The starting design is a minibinder, a small helical protein of 86 residues, and its target is a thioredoxin-like protein from Solirubrobacter pauli. Two of the binder's helices, the second and the fourth, do most of the work at the interface. Every structure and every binding effect described here is computed rather than measured, and any of them could be wrong.

Target sequence: MRGDGRLVIVYGDYECPFCAVLDQRLAELDVRVCFRHFPVRSSHPRAWPAACAAEAAAEQGAFWPMHDALFADQGRLEDPHLWSRAESLGLDVEAFDAARRSAAVLARVKASFRAGVSCGVVTTPSAFLDGVLHPGRDVLAALGT
Starting binder sequence: QKYTIEEVAEMAARRIAKKSPKAGEKLLKLLEKMLKKAAKAKGQKYKDYLKAVDEDGDEQEMVVGTLKDVADLFEEELEEYIKKNQ

Modelled complex:
């Protein structure tokens, strides 16, 4: 989680362009953001590995720096690109590489996907504000923008 | 030829039903429940939501991808269950 104010829970995908747009728009608002993974492999083949990279970075306290780095260049999500980001952020690259392939990280990303399904998430981005689901970028209207 | 999202959900359920008719029925109900929640979130009647999605090519492709991934995850869990009970 980052930020202060009303809680917005975002289900997103690092290959989804609209997710990057929503992420930027929310960063400009007085809201507290919780990011949840919803990688759709059938549509975005690198979304799942990117989600695992964010969780691996989280194990070293660097979730949000990695999250921002992934959205900053959505066309470069192959394994060398993920390693390069970890290196640039000063992470332990060997620990990062092991963690992103670990059963624990894979289970966290899968659990996030299942949670989204259970809550009615069908596309990314989707956001919850005060327990109400707003598909797409509709949450911005709900926040008064 | 593209299938509607309703046809995609039915096709996925029929594929699973070949392994277990009850599992196929559960998957279809899961997919319909997901789509009904999405329709409610947009303030649309279910059938109007389905039609709107099928008319928006980009959204349709994303929804189809999600349905396929949910079916794959469901099948993976079903296969694991069957192995444990053999």

The binder sits against a mostly greasy patch of the target with charged and polar edges. From helix 2, M34 packs on the target's V117 and V122, A38 on V122, A41 on L133 and P135, and K42 on P135, while K37 hydrogen-bonds to the backbone of S118 and packs on G120. From helix 4, M62 touches the target's H44 and T123, V63 packs on V122, and T66 packs on F38 and V122 and hydrogen-bonds to the V122 backbone. Further along, D69 hydrogen-bonds to the target's 41–42 loop, V70 packs on F113 and V117, and L73 packs on K110, F113 and R114. E76 and E77 form salt bridges with the target's K110 and R114. This design is the first template; each variant is compared with the template of the moment, which changes only when a variant is predicted to do better.

## Y49→E with L73→V

What happens when helix 3 takes the substitution Y49→E and helix 4 takes L73→V in the same variant? The pair is a much poorer predicted binder, and the template stays as it is. In the template, Y49 makes only slight contact with the target's V122, whereas L73 packs on the target's K110, F113 and R114. With both substitutions, the model no longer settles on a reliable placement, so there are no new contacts to read. Valine is smaller than leucine and may fill the space by F113 less well, but the variant cannot say which substitution does the harm.

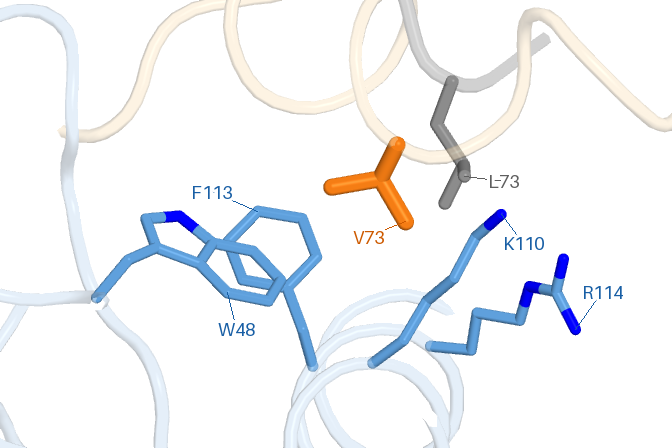
Close-up of L73→V, with the old side chain in gray, the new one in orange and the target's W48, K110, F113 and R114 in blue. Only one of the repeated predictions is pictured each time, with dashes for its possible hydrogen bonds; the description keeps to bonds found in a majority of the models.

## V63→W

Can position 63, on helix 4, take the largest natural side chain, in V63→W? Predicted affinity falls sharply, and the template is kept. The valine packs on the target's V122; with tryptophan in its place, the binder has no trustworthy docked position. The likely reason is size: a bulky aromatic ring may not fit where a small valine does. Here the substitution stands alone, so the predicted loss belongs to it.

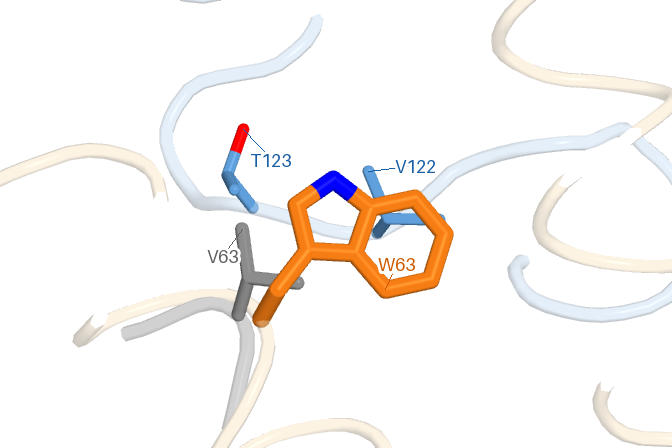
Close-up of V63→W, showing the old and new side chains with the target's V122 and T123.

## K37→R

Does it matter which positive charge helix 2 carries at position 37, if K37→R is made? The calculation sees next to no difference, and the template stays. Lysine hydrogen-bonds to the backbone of the target's S118 and packs on G120, and arginine does both as well. Both side chains are long and positively charged, which probably explains why one can stand in for the other.

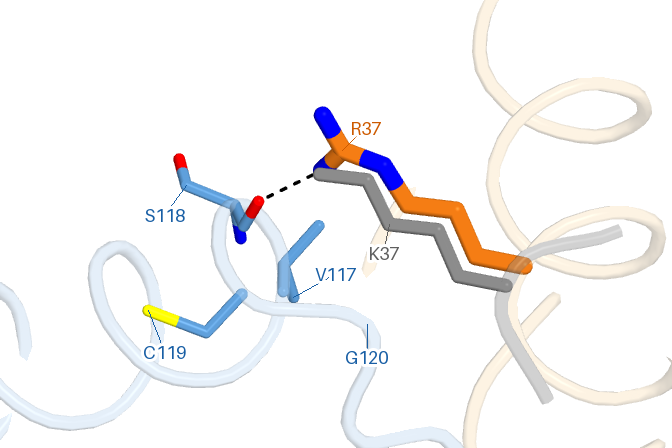
Close-up of K37→R, showing the old and new side chains with the target's V117, S118, C119 and G120.

## E77→Q

What does the binder lose if the negative charge near the end of helix 4 is removed by E77→Q? Overall, very little: predicted binding is about level with the template, which is retained. E77 forms a salt bridge with the target's R114. Glutamine is neutral and cannot, but it still packs on that arginine. Two nearby contacts also disappear, V63 with the target's V122 and L73 with R114. The remaining contact with R114 may be enough to make up for the lost charge pairing.

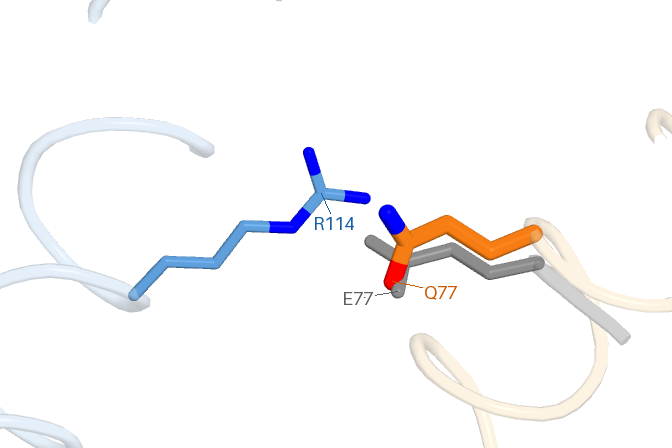
Close-up of E77→Q, showing the old and new side chains with the target's R114.

## L73→A with E76→P

How does helix 4 fare with two neighboring substitutions, L73→A and E76→P? Together they are strongly disfavored by the calculation, so the template does not change. Before, L73 packs on the target's K110, F113 and R114, and E76 forms a salt bridge with K110. Afterwards neither position holds a lasting contact with the target, and D69 no longer packs on R41. Alanine is much smaller than leucine and proline has no charge to offer K110, which would account for both losses, though not for how much each one matters.

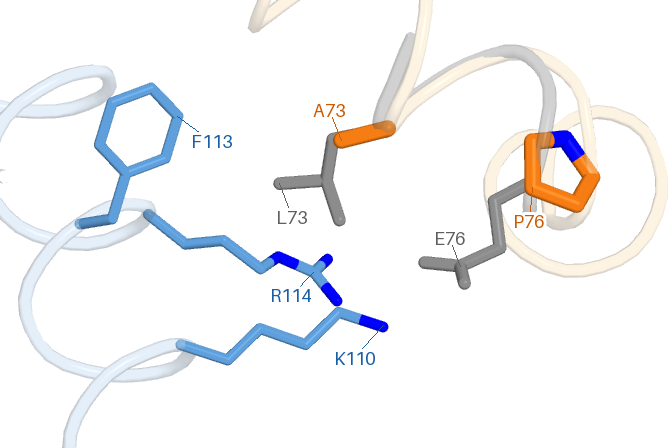
Close-up of L73→A and E76→P, showing the old and new side chains with the target's K110, F113 and R114.

## L30→G

Is the leucine near the start of helix 2 needed, or can L30→G strip it away? The variant is predicted to bind about as well as the template, which is carried on unchanged. L30 only grazes the target's V117, and glycine, with no side chain, does not reach it. D69 also stops packing on the target's R41. Since the leucine contributes so little contact here, its removal probably costs little.

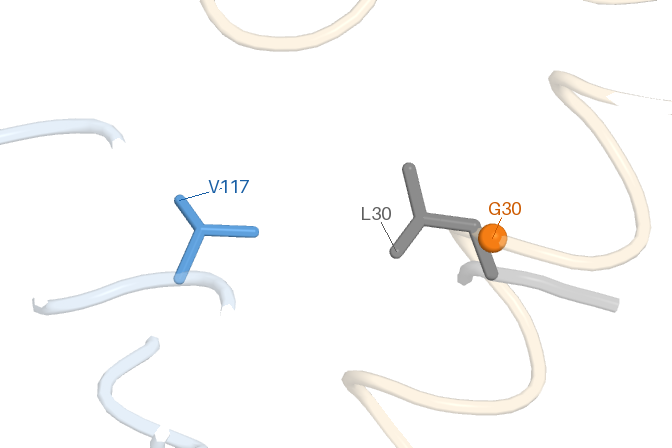
Close-up of L30→G, showing the old and new side chains with the target's V117.

## G65→A

What does a single added methyl group do on helix 4, in G65→A? It is predicted to improve binding, and the variant becomes the new template. G65 lies close to the target's V40, S42 and S43 with only faint contact, while A65 packs on S42. Two contacts go the other way: D69 no longer packs on the target's F113, nor L73 on R114. The gain may come from the small methyl group filling space beside the loop, though the contacts alone do not settle it.

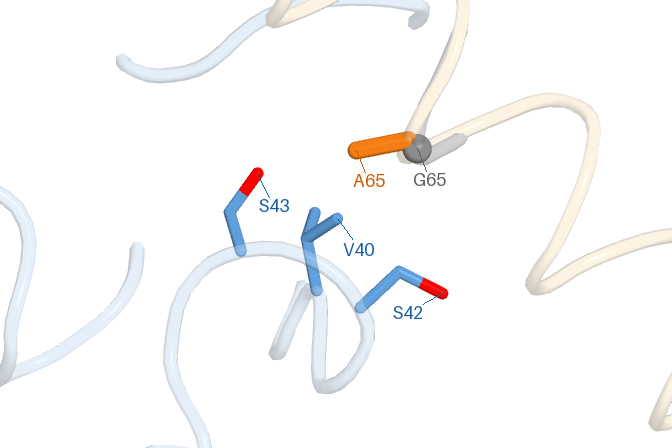
Close-up of G65→A, showing the old and new side chains with the target's V40, S42 and S43.

## M34→G

With A65 now in the template, what if helix 2 loses its methionine through M34→G? This is a far poorer predicted binder, and the template stands. M34 packs on the target's V117 and V122; G34 leaves no more than a light touch on G120 and V122. Elsewhere K42 gains a salt bridge with the target's D138, and D69 packs on F113 again, but neither rescues the variant. The loss of a large, greasy side chain from a greasy spot is the likely cause.

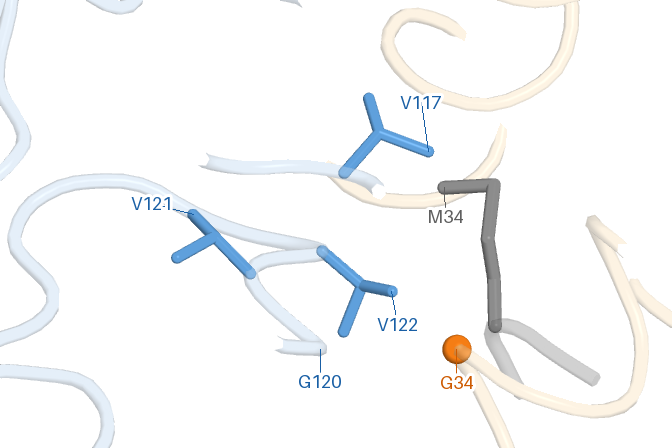
Close-up of M34→G, showing the old and new side chains with the target's V117, G120, V121 and V122.

## M34→F with D69→W

Could aromatic rings serve at both positions, with M34→F on helix 2 and D69→W on helix 4? Predicted affinity drops steeply, and the template is unchanged. M34 packs on the target's V117 and V122. D69 packs on V40 and R41 and hydrogen-bonds to the backbone of R41 and S42 and to S42's side chain. The variant gives no dependable pose. Tryptophan lacks aspartate's charge and is far larger, so it is unlikely to replace those hydrogen bonds, but the two substitutions are not separated here.

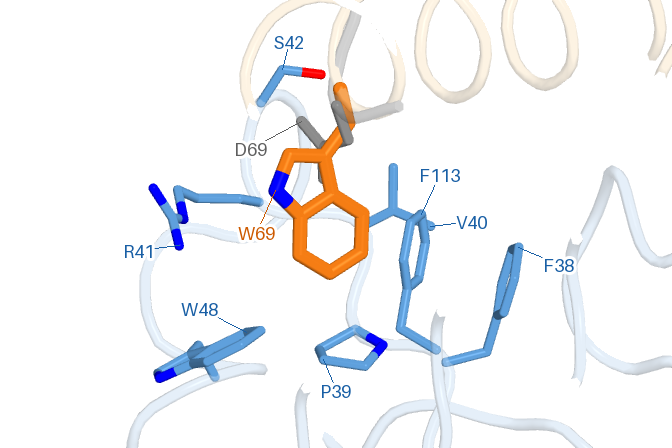
Close-up of D69→W, showing the old and new side chains with the target's F38, P39, V40, R41, S42, W48 and F113.

## K42→N with L73→I

Does the interface accept a shorter polar residue on helix 2, K42→N, alongside a reshaped greasy one on helix 4, L73→I? The calculation disfavors the pair heavily, and the template remains. K42 packs on the target's P135, and L73 on K110 and F113; the variant has no settled placement in which to look for either contact. Isoleucine is as greasy as leucine but branches differently, so shape may matter at 73. Asparagine's share of the loss stays unknown.

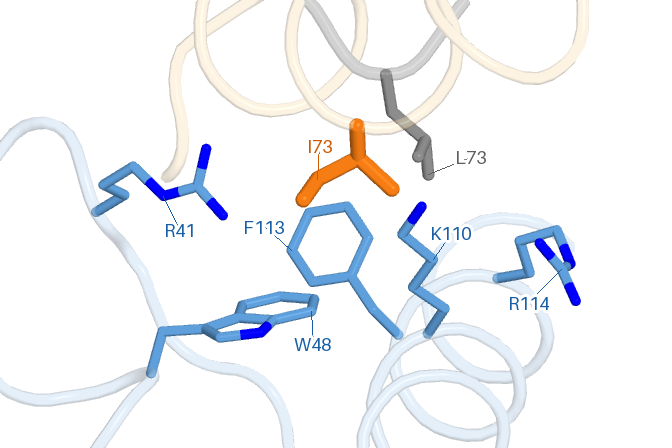
Close-up of L73→I, showing the old and new side chains with the target's R41, W48, K110, F113 and R114.

## M34→F

What does M34→F do without any partner? On its own it is predicted to impair binding badly, and the template is kept. The contacts make this a puzzle: F34 still packs on the target's V117 and V122 and adds V121. Meanwhile A41 loses its packing on P135, and D69 its packing on R41. A rigid ring may fit less easily than flexible methionine, but the contacts do not fully explain so large a drop. The result does show that this substitution is damaging even without D69→W.

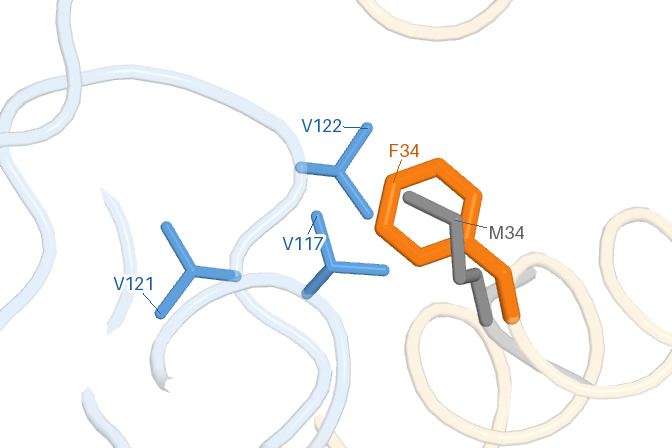
Close-up of M34→F, showing the old and new side chains with the target's V117, V121 and V122.

## E61→R with L73→V

If the charge at the start of helix 4 is reversed by E61→R, and L73→V is made again, how does the variant compare? It is a much weaker predicted binder, and the template holds its place. E61 has no lasting contact with the target, while L73 packs on K110 and F113. No reliable pose emerges for the variant. Valine's smaller size again offers a plausible reason, although L73→V has now been seen twice, each time with a different partner and never alone.

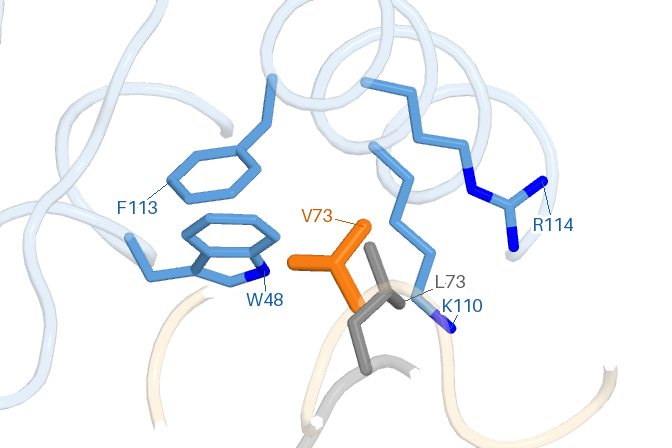
Close-up of L73→V, showing the old and new side chains with the target's W48, K110, F113 and R114.

## A38→Y with V63→W

Two small residues face the target's V122, one from each main helix; what if both become large and aromatic, with A38→Y and V63→W? Predicted binding is hit hard, and the template stays. A38 and V63 both pack on V122, and the variant finds no convincing position against the target. Crowding is the natural inference. Because V63→W is already predicted to be very harmful alone, this variant says little about tyrosine at 38.

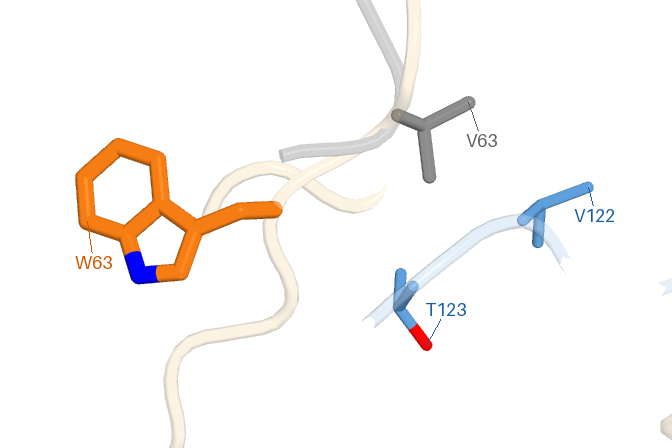
Close-up of V63→W, with the variant laid onto the earlier design's pose and the target's V122 and T123 drawn.

## A38→W with E77→V

And if position 38 takes tryptophan instead, with A38→W joined by E77→V? Again the variant is predicted to bind far less well, leaving the template in place. A38 packs on the target's V122, and E77 forms a salt bridge with R114; the model offers no firm pose that would show what replaces them. Tryptophan is much bulkier than alanine, which may be the trouble. Valine also gives up the charge that pairs with R114, so the blame cannot be assigned.

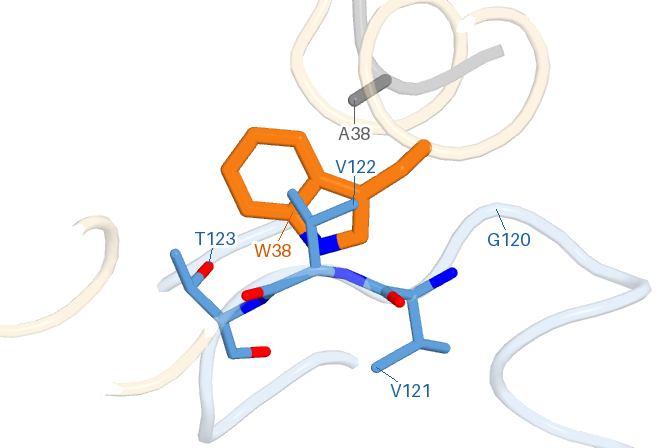
Close-up of A38→W, with the variant laid onto the earlier design's pose and the target's G120, V121, V122 and T123 drawn.

## A41→M with D69→Q

Can helix 2 take a larger greasy residue, A41→M, while helix 4 swaps a charged residue for a neutral one, D69→Q? The two versions come out roughly even in the calculation, so the template is not replaced. M41 keeps its packing on the target's L133 but loses P135. Q69 hydrogen-bonds to the backbone of P39 and R41 and packs on V40, W48 and F113, in place of aspartate's bonds to R41 and S42. Around them, K37 trades its hydrogen bond to S118 for packing on C119, T66 gains F113, K42 loses P135 and A65 loses S42. Glutamine is still polar, which probably lets it go on bonding to the loop.

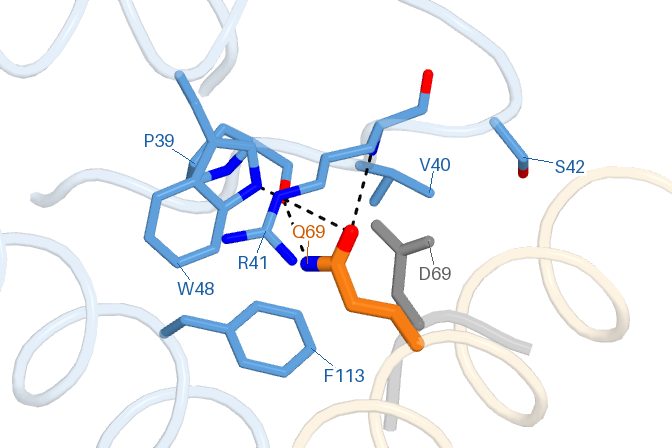
Close-up of D69→Q, showing the old and new side chains with the target's P39, V40, R41, S42, W48 and F113.

## M34→Q with T66→V

What if the polar and greasy roles are exchanged, with M34→Q on helix 2 and T66→V on helix 4? Predicted affinity rises, and this variant becomes the template. M34 packs on the target's V117 and V122; Q34 keeps both, adds G120 and hydrogen-bonds to the backbone of V121. T66 packs on F38 and V122 and hydrogen-bonds to the V122 backbone; V66 gives up that bond but packs on F38, V40 and V122. K37 gains packing on C119, and A65 loses its packing on S42. A plausible reading is that each new side chain suits its surroundings in polarity, but the two are not tested apart.

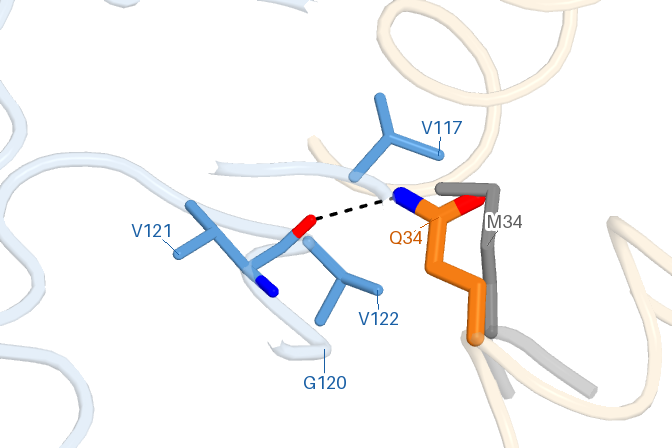
Close-up of M34→Q, showing the old and new side chains with the target's V117, G120, V121 and V122.

## Where the design ends up

Which design is the best overall? It is this last template, which carries G65→A, M34→Q and T66→V, and it is predicted to bind far better than the starting design.

Final binder sequence: QKYTIEEVAEMAARRIAKKSPKAGEKLLKLLEKQLKKAAKAKGQKYKDYLKAVDEDGDEQEMVVAVLKDVADLFEEELEEYIKKNQ

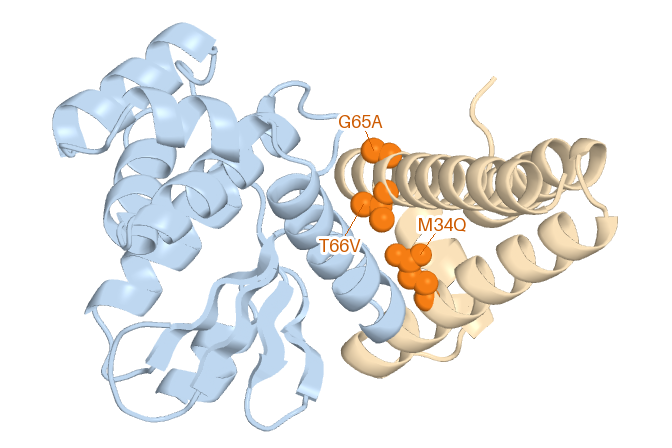
The whole final complex, with the target in pale blue, the binder in pale orange and the side chains that differ from the start shown as orange spheres.

What, then, does this target want from a binder? The predictions favor two helices that bring compact, greasy side chains to the patch around the target's V117, V122 and F113, with polar and charged groups at its edges.

Position 34 is the most telling. Glycine and phenylalanine are each strongly disfavored alone, while glutamine, long, flexible and able to hydrogen-bond to the V121 backbone, is favored in company with valine at 66. Near the target's V122, the predictions favor keeping valine at 63, where tryptophan fails alone, and alanine at 38, where large aromatics appear only in failing pairs. Leucine at 73 looks well suited to K110 and F113: valine, alanine and isoleucine all accompany large predicted losses, though never alone. Alanine is preferred to glycine at 65.

At the edges there is more freedom. Lysine or arginine serves at 37, facing S118 and G120, and glutamate or glutamine at 77, facing R114. Position 69 wants a side chain that can hydrogen-bond to the target's 39–42 loop; aspartate does so, and glutamine holds level when paired with methionine at 41. Glutamate at 76 pairs with K110, but its worth is not isolated. What the predictions most clearly warn against is forcing bulky rings in at 34 or 63, or leaving 34 with no side chain at all.